# Antibody replacements against a Bacillales nitrile hydratase alpha domain protein

The target is a nitrile hydratase alpha/thiocyanate hydrolase gamma domain-containing protein from Bacillales.

Target sequence: MVTADQLLKNQIIQKAWEDPSFKERLLTNPKAAIKELLGISIPDHVELTTQEETKDHFVLVIPPNPAETLPADNVRRFFW

Starting Fv, with each chain numbered sequentially: VH: QVQLVQSGAEVKKPGSSVKVSCKASGGNIKYFVIHWVRQAPGQGLEWMGGIFPLLDKTDYNQRFKGRVTITADESTSTAYMELSSLRSEDTAVYYCARSNGGFFGMHLFAYWGQGTLVTVSS VL: DIVMTQTPLSLSVTPGQPASISCRSSQSLLDYRGDNDLHWYLQKPGQSPQLLIYFAEYRDSGVPDRFSGSGSGTDFTLKISRVEAEDVGVYYCMQSYDSPLTFGQGTKLEIK

This is the structural model for those sequences.
């Protein structure tokens, strides 16, 4: 199932592939670039980083362990 | 700059329907949840439902038992709430409110319309 | 439905004095991410509601630092360190943990 987060990320990535100037803004100041592209305001307390992968440089993202954050699988939020 | 502008006040008879519009600026409504909240005179706030056009999903407060229909028109950046089979107790100010979008579960009522008074009188 | 209970329902405060408003939910609002899905709004006379505090503790942009939120799980508090005349209105807590979204009954703040 495709989530809102996945749809939005794909749209941002696609724009970065199409527009090198936008990619540079996204890597430098991701919150401002996302607001420019989609109108979405990401709150100040949220940290957002971006990194470009290359042929020989990959990023492994380790998300929080769901078993340690909630007693049951409570991943379904109210709105989507 | 985010702004939500609602349609004007309405006077309706019991049994009829009302459709309130909410035009949003400062981003395509596709990326945001638009909520509808009402407030009867001198009373508190009651959530009616919301729409997230990006996911084509709508959720309703069951208290309205299918009398509420919420829609969105992305091309005009306008959301609509229609309440049918009106009763005198539906007299209220109806607000739309916009979230910050679906990123990271940020579904806050950060921006509100000016409100639309709907009066239902027999 | 999650029931949100506010106390007091009315509050009369001398300017410059502190104010405290309690909100209790009928079940925990702590989500899988570790955030409390509890938010505070102010509705000034004749105006639309405005967001003050989100996720129990974060001030919205432009909200004075005399406003603070605290609490976790089922018990939450909004505090105003020094009440000013512009703070008059009705304060609501609201939960976004589960559908339907529900508000507390409101707390009317007045200046005496």
């Amino acid at each position: 199932m495709v989530t809102a987060d996945q749809l939005l990320k794909n749209q941002i990535i696609q724009k970065a592939w199409e527009d090198p100037s936008f990619k540079e803004r996204l890597l430098t100041n991701p919150k401002a670039a996302i607001k420019e592209l989609l109108g979405i305001s990401i709150p100040d307390h949220v940290e957002l980083t971006t990194q470009e992968e290359t042929k020989d440089h990959f990023v492994l993202v380790i998300p929080p362990n769901p078993a340690e954050t909630l007693p049951a699988d409570n991943v379904r939020r109210f709105f989507w | 700059q985010v702004q939500l502008v609602q349609s004007g006040a309405e006077v309706k008879k019991p049994g009829s329907s009302v459709k309130v519009s909410c035009k949003a600026s400062g981003g395509n409504i596709k990326y945001f949840v638009i909520h509808w909240v009402r407030q009867a005179p001198g009373q508190g706030l009651e959530w009616m439902g919301g729409i997230f056009p990006l996911l084509d999903k709508t959720d309703y407060n069951q208290r309205f038992k299918g009398r509420v229909t919420i829609t969105a028109d992305e091309s005009t950046s306008t959301a609509y709430m229609e309440l049918s089979s009106l009763r005198s107790e539906d007299t209220a100010v109806y607000y739309c409110a916009r979230s910050n979008g679906g990123f990271f579960g940020m579904h806050l009522f950060a921006y509100w319309g000016q409100g639309t008074l709907v009066t239902v009188s027999s | 439905d999650i029931v949100m209970t506010q106390t007091p329902l009315s509050l009369s405060v001398t300017p410059g004095q502190p104010a405290s408003i309690s909100c209790r939910s009928s079940q925990s609002l702590l989500d899988y991410r570790g955030d409390n899905d509890l938010h505070w709004y102010l509705q000034k006379p004749g105006q639309s509601p405005q967001l003050l505090i989100y996720f129990a503790e974060y001030r919205d942009s432009g909200v004075p630092d005399r406003f603070s939120g605290s609490g976790s799980g089922t018990d939450f508090t909004l505090k105003i360190s020094r009440v000013e005349a512009e703070d008059v209105g009705v304060y609501y807590c609201m939960q976004s943990y589960d559908s339907p979204l529900t508000f507390g009954q409101g707390t009317k703040l007045e200046i005496k």

No experiments stand behind these structures or binding outcomes; all are predictions.

## CDR-L3 and CDR-H1

The first variant, VL Y97S in CDR-L3, is predicted to bind on par with its parent, the starting design. The tyrosine hydrogen-bonds to target N74, while serine finds no steady partner, so that bond seems to contribute little.

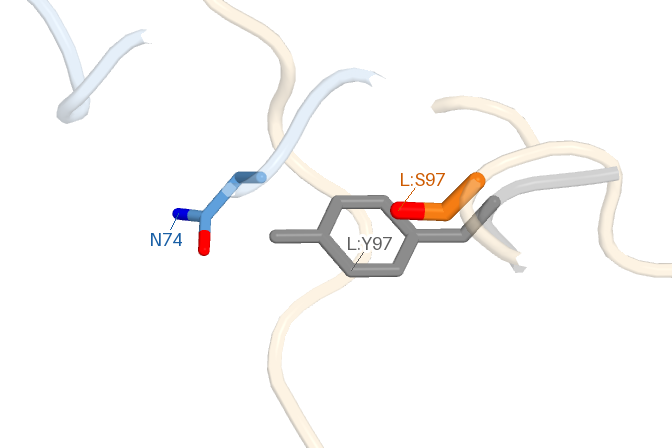
VL Y97S near target N74, with the old side chain gray, the new one orange and target residues blue. These views use one predicted model apiece and draw its polar contacts as dashes; the text counts only contacts that most of the models share.

On this prediction, VH Y31G + VL D37R would make binding far weaker. In the parent, VH Y31 in CDR-H1 lies against target L8, Q11, L38 and I40 and hydrogen-bonds to Q11, whereas VL D37 in CDR-L1 has no steady contact. The variant cannot be placed reliably on the target. Stripping a ring from a largely hydrophobic patch is a plausible cause, but the two replacements are not separated.

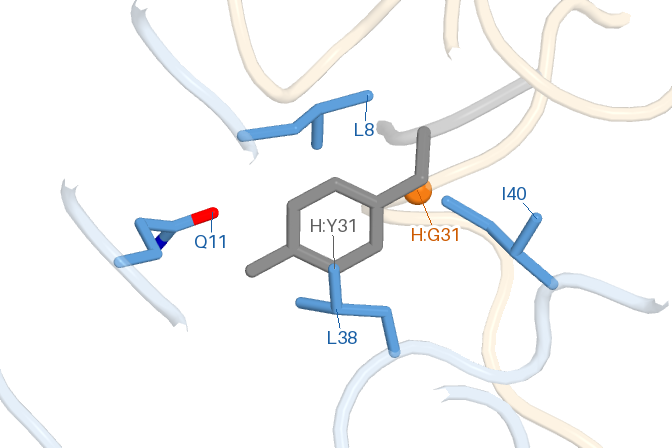
VH Y31G with target L8, Q11, L38 and I40.

The VL D98Q replacement in CDR-L3 is neutral for predicted affinity. Aspartate has no lasting contact, and glutamine only grazes target R76. Elsewhere, VH M106 picks up target V46 while VH H107 loses target F79.

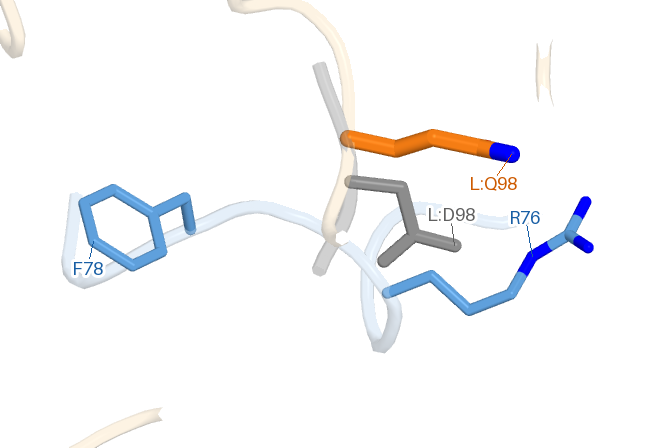
VL D98Q with target R76 and F78.

Introduce VL D98G + L101P and you get an improvement in predicted binding, so this becomes the parent. Neither original CDR-L3 residue holds the target steadily. Now glycine brushes target V75 through F78, and proline rests on F78. VL S96 also meets that ring, and VL Y97 lies against target R77 and forms a backbone-to-backbone hydrogen bond with F78, although VH V33 and H107 lose target F79. Flexible glycine and rigid proline may together reshape the loop to fit the target's tail.

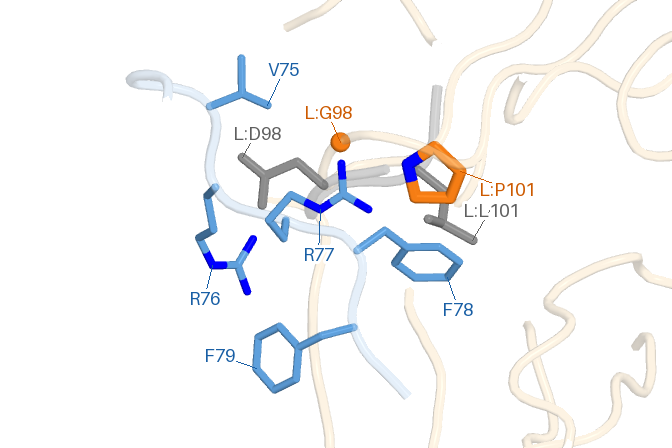
VL D98G + L101P with target V75 through F79.

## CDR-H2, CDR-H3 and the VL framework

Introduced into CDR-H2, VH F52Y leaves predicted affinity conserved. Either ring contacts target A4 and W80, so the hydroxyl appears tolerated. A new backbone hydrogen bond between VH G102 and target W80 brings no evident benefit.

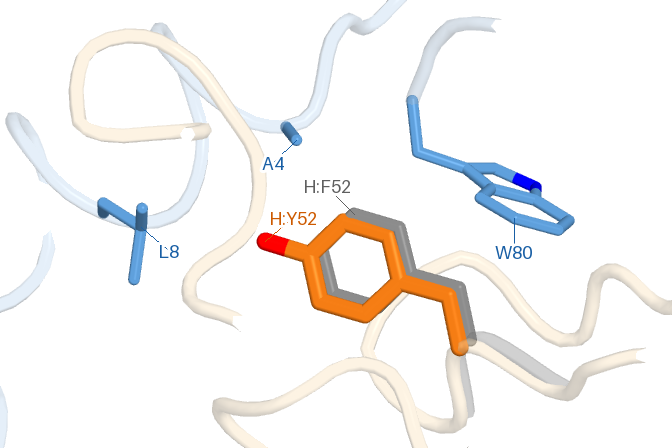
VH F52Y with target A4, L8 and W80.

With VH L55K, also in CDR-H2, the binder is expected to match the parent. Both residues sit against target A4, where lysine's methylene groups can presumably stand in for leucine.

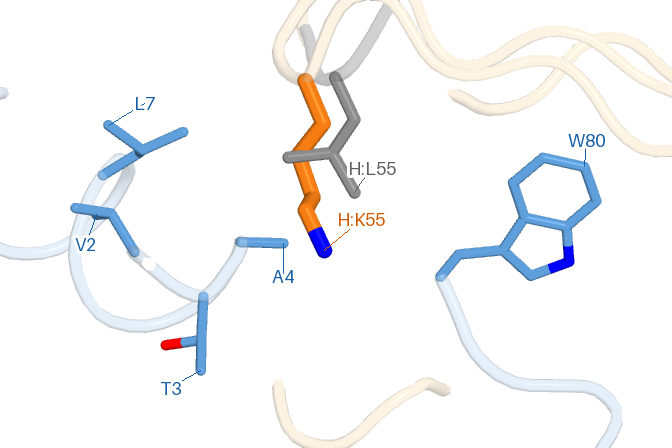
VH L55K with target V2, T3, A4, L7 and W80.

On this prediction, VH H107R in CDR-H3 would make binding no different. Histidine contacts target F78 and W80 and hydrogen-bonds to the W80 backbone, whereas arginine lies against target P43. Either the new contact compensates or the old ones matter little.

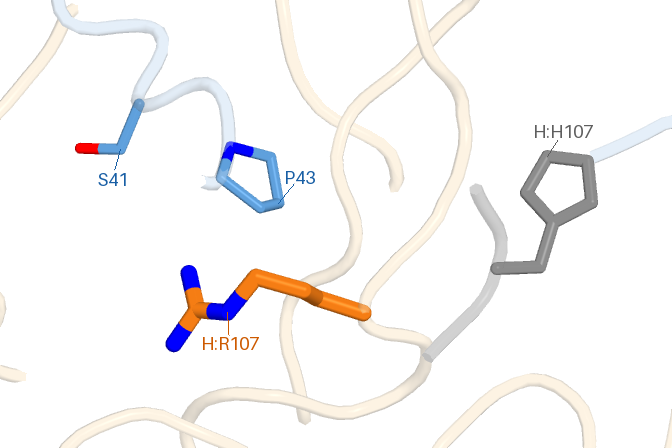
VH H107R with target S41 and P43, the parent overlaid on the variant's pose.

The framework replacement VL Y54R has a neutral effect on computed affinity. Arginine gives up tyrosine's packing against target H45 but keeps a hydrogen bond to it and the contact with target P43. A long side chain with a polar tip apparently serves as well.

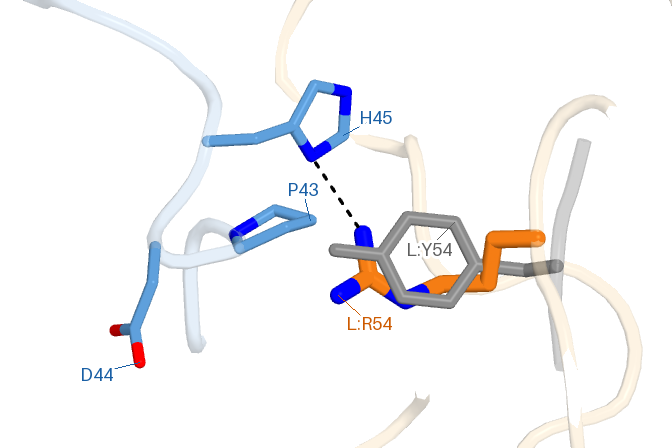
VL Y54R with target P43, D44 and H45.

Put VH G102I into CDR-H3 and you get no shift in predicted binding. Glycine skims target A4, D5, L8 and W80, while isoleucine settles against hydrophobic L8, I40 and I42. VH M106 trades target P43 for W80, and VH H107 gains a hydrogen bond to the target F78 backbone. However, VH F103 and F104 lose target K9 and I42, respectively, which may cancel the gains.

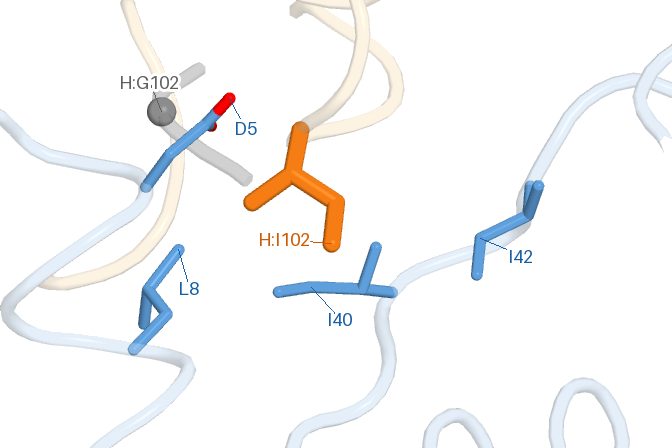
VH G102I with target D5, L8, I40 and I42, the parent overlaid on the variant's pose.

## Aromatic contacts and the CDR-H3 loop

Introduced together, VH Y31K + VL G98D leave predicted affinity severely compromised. The parent's tyrosine contacts target L8, Q11 and L38, with a hydrogen bond to Q11, and its glycine lies lightly along target V75 through F78. No dependable complex emerges for the variant. Charge beside the leucines could be responsible, as could restoring aspartate to the reshaped CDR-L3.

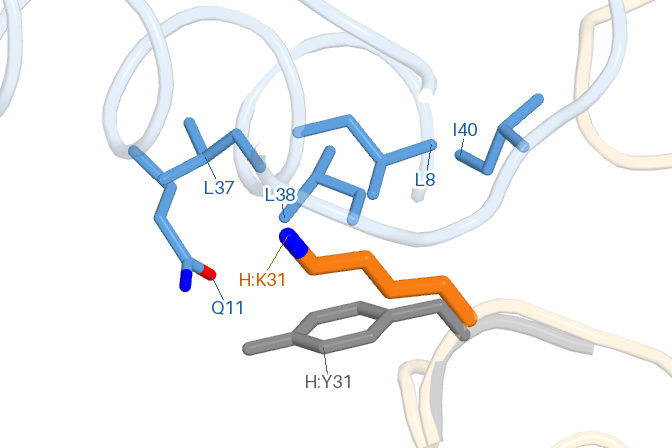
VH Y31K with target L8, Q11, L37, L38 and I40, the variant overlaid on the parent's pose.

VH F52I is predicted to bind more loosely than the parent. Isoleucine keeps target W80 but no longer reaches A4, and VH N100 loses a hydrogen bond to the target S41 backbone. Since tyrosine is tolerated here, an aromatic ring seems better suited to spanning the two target residues.

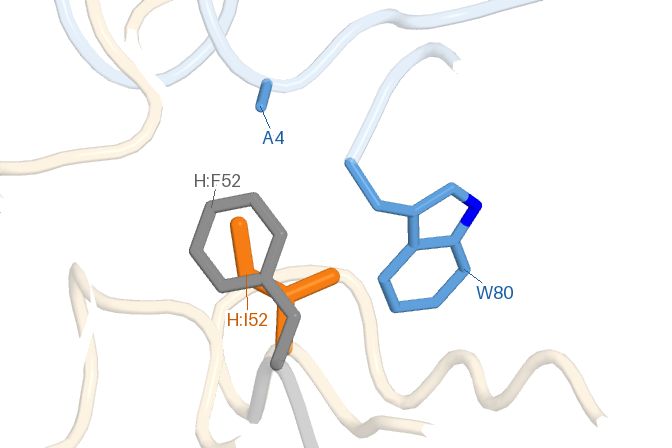
VH F52I with target A4 and W80.

As modelled, VL Y32T in CDR-L1 would make no difference to binding. Tyrosine rests on target T69 in this parent, and threonine only brushes T69 and L70, suggesting that this ring is dispensable.

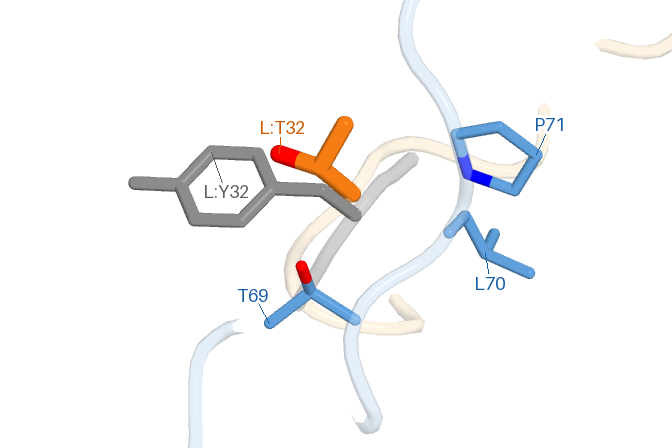
VL Y32T with target T69, L70 and P71.

The VL Y58S replacement in CDR-L2 sharply reduces predicted affinity. Tyrosine lies against target H45, and with serine the binder has no reliable placement. This is a lone replacement, so the position clearly matters in the prediction, probably because serine cannot offer the histidine a broad ring surface.

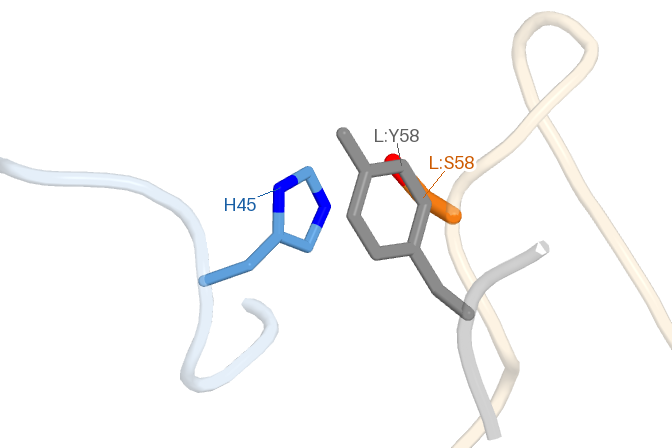
VL Y58S with target H45.

Introduce VH G101V in CDR-H3 and predicted binding declines. Glycine just reaches target L8, valine has no steady contact, and VH H35 loses target F78. The direct contact explains little; the loop may need glycine's small size or backbone freedom.

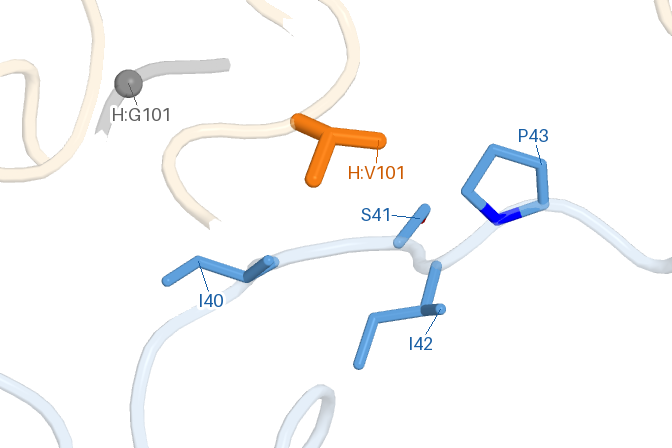
VH G101V with target I40 through P43, the parent overlaid on the variant's pose.

## CDR-H2 and the two ends of the target

Introduced into CDR-H2, VH K57R gives improved predicted affinity and is carried forward. Lysine only grazes target F79 and W80, whereas arginine hydrogen-bonds to the F79 backbone and lies against W80. Its flat, hydrogen-donating guanidinium group plausibly suits both jobs. VH G102 also gains a backbone hydrogen bond with target W80, while VL S96 loses target F78.

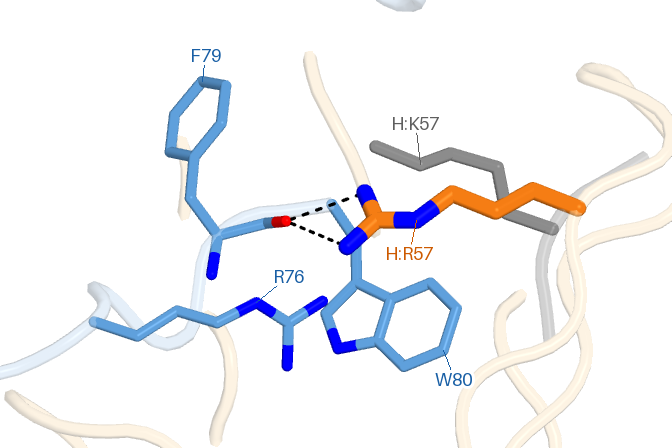
VH K57R with target R76, F79 and W80.

VH L55S is predicted to bind more tightly than that parent and takes its place. Leucine's contact with target A4 gives way to a faint one with L7. VH F52 gains target L8, and VH L54 trades target A4 and L8 for Q11. VH Y31 loses its hydrogen bond to target Q11, while the VL Y32 backbone gains one to target T69. Because lysine is neutral here, the benefit may come from small size, which could let the loop resettle on the helix.

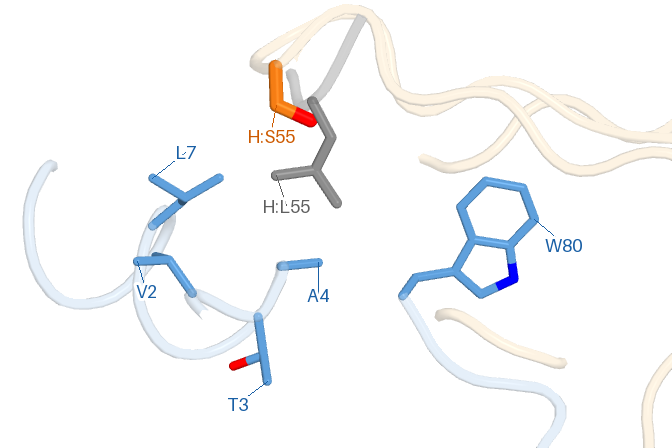
VH L55S with target V2, T3, A4, L7 and W80.

## VL along the target's tail

On this prediction, VL Q27V in CDR-L1 would leave binding unchanged. Glutamine contacts target V75, valine has no steady partner, and VH F103 loses target L8. Neither contact appears essential.

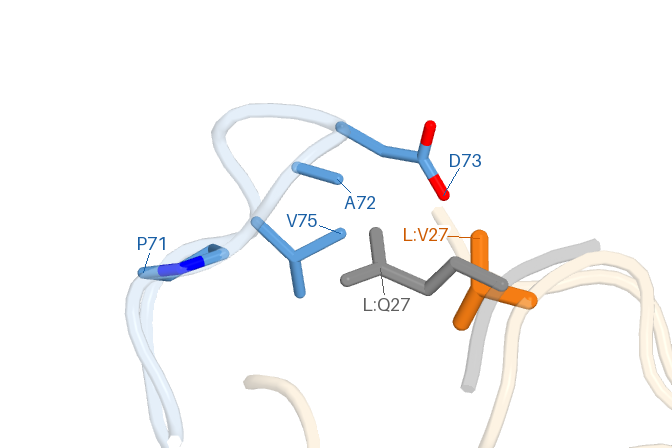
VL Q27V with target P71, A72, D73 and V75.

The CDR-L3 pair VL Y97W + S99T is neutral for predicted affinity. Tryptophan loses tyrosine's hydrogen bond to the target T69 backbone, keeps P71 and R77, and adds V75. Threonine stays on target F78 and swaps serine's side-chain hydrogen bond to R76 for packing there and a bond to the R77 backbone. The loop's own backbone bonds to target R76, R77 and F78 persist, which may explain the tolerance.

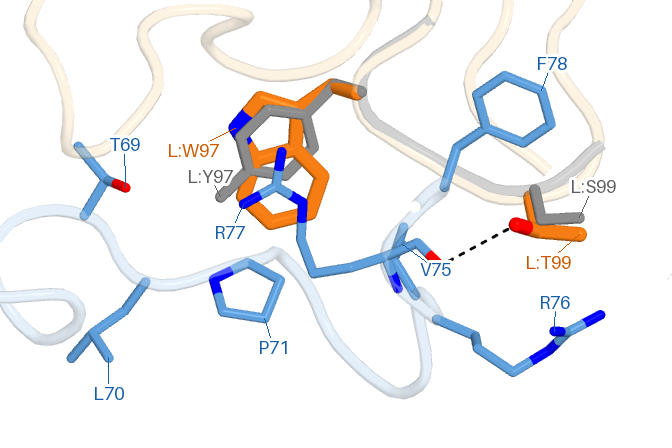
VL Y97W + S99T with target T69 through P71 and V75 through F78.

## The whole interface

The best design carries VH L55S + K57R and VL D98G + L101P. Its interface is modelled with confidence, and it is predicted to bind far better than the starting Fv.

Final sequence: VH: QVQLVQSGAEVKKPGSSVKVSCKASGGNIKYFVIHWVRQAPGQGLEWMGGIFPLSDRTDYNQRFKGRVTITADESTSTAYMELSSLRSEDTAVYYCARSNGGFFGMHLFAYWGQGTLVTVSS VL: DIVMTQTPLSLSVTPGQPASISCRSSQSLLDYRGDNDLHWYLQKPGQSPQLLIYFAEYRDSGVPDRFSGSGSGTDFTLKISRVEAEDVGVYYCMQSYGSPPTFGQGTKLEIK

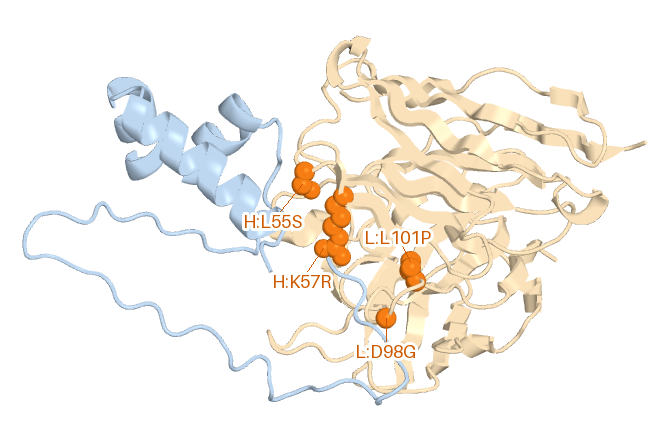
The final complex, with the target pale blue, the binder pale orange and side chains that differ from the start as orange spheres.

The predictions favor a binder that grips the target's tail from R76 to W80. That means glycine at VL 98 together with proline at VL 101, backbone hydrogen bonds from VL 97 and 99, and arginine at VH 57. In the final model, VH D59 and VL D37 add salt bridges to target R76 and R77, respectively.

Against the target's first helix, they favor an aromatic ring at VH 52 and a small serine at VH 55, with VH Y31 and F103 covering the surface around target L8. At target H45, they favor tyrosine at VL 58, while VL 54 accepts arginine as well.

For predicted binding, avoid serine at VL 58, isoleucine at VH 52 and valine in place of VH G101. Keeping VH Y31 is prudent too, although both variants that lose it also carry a second replacement.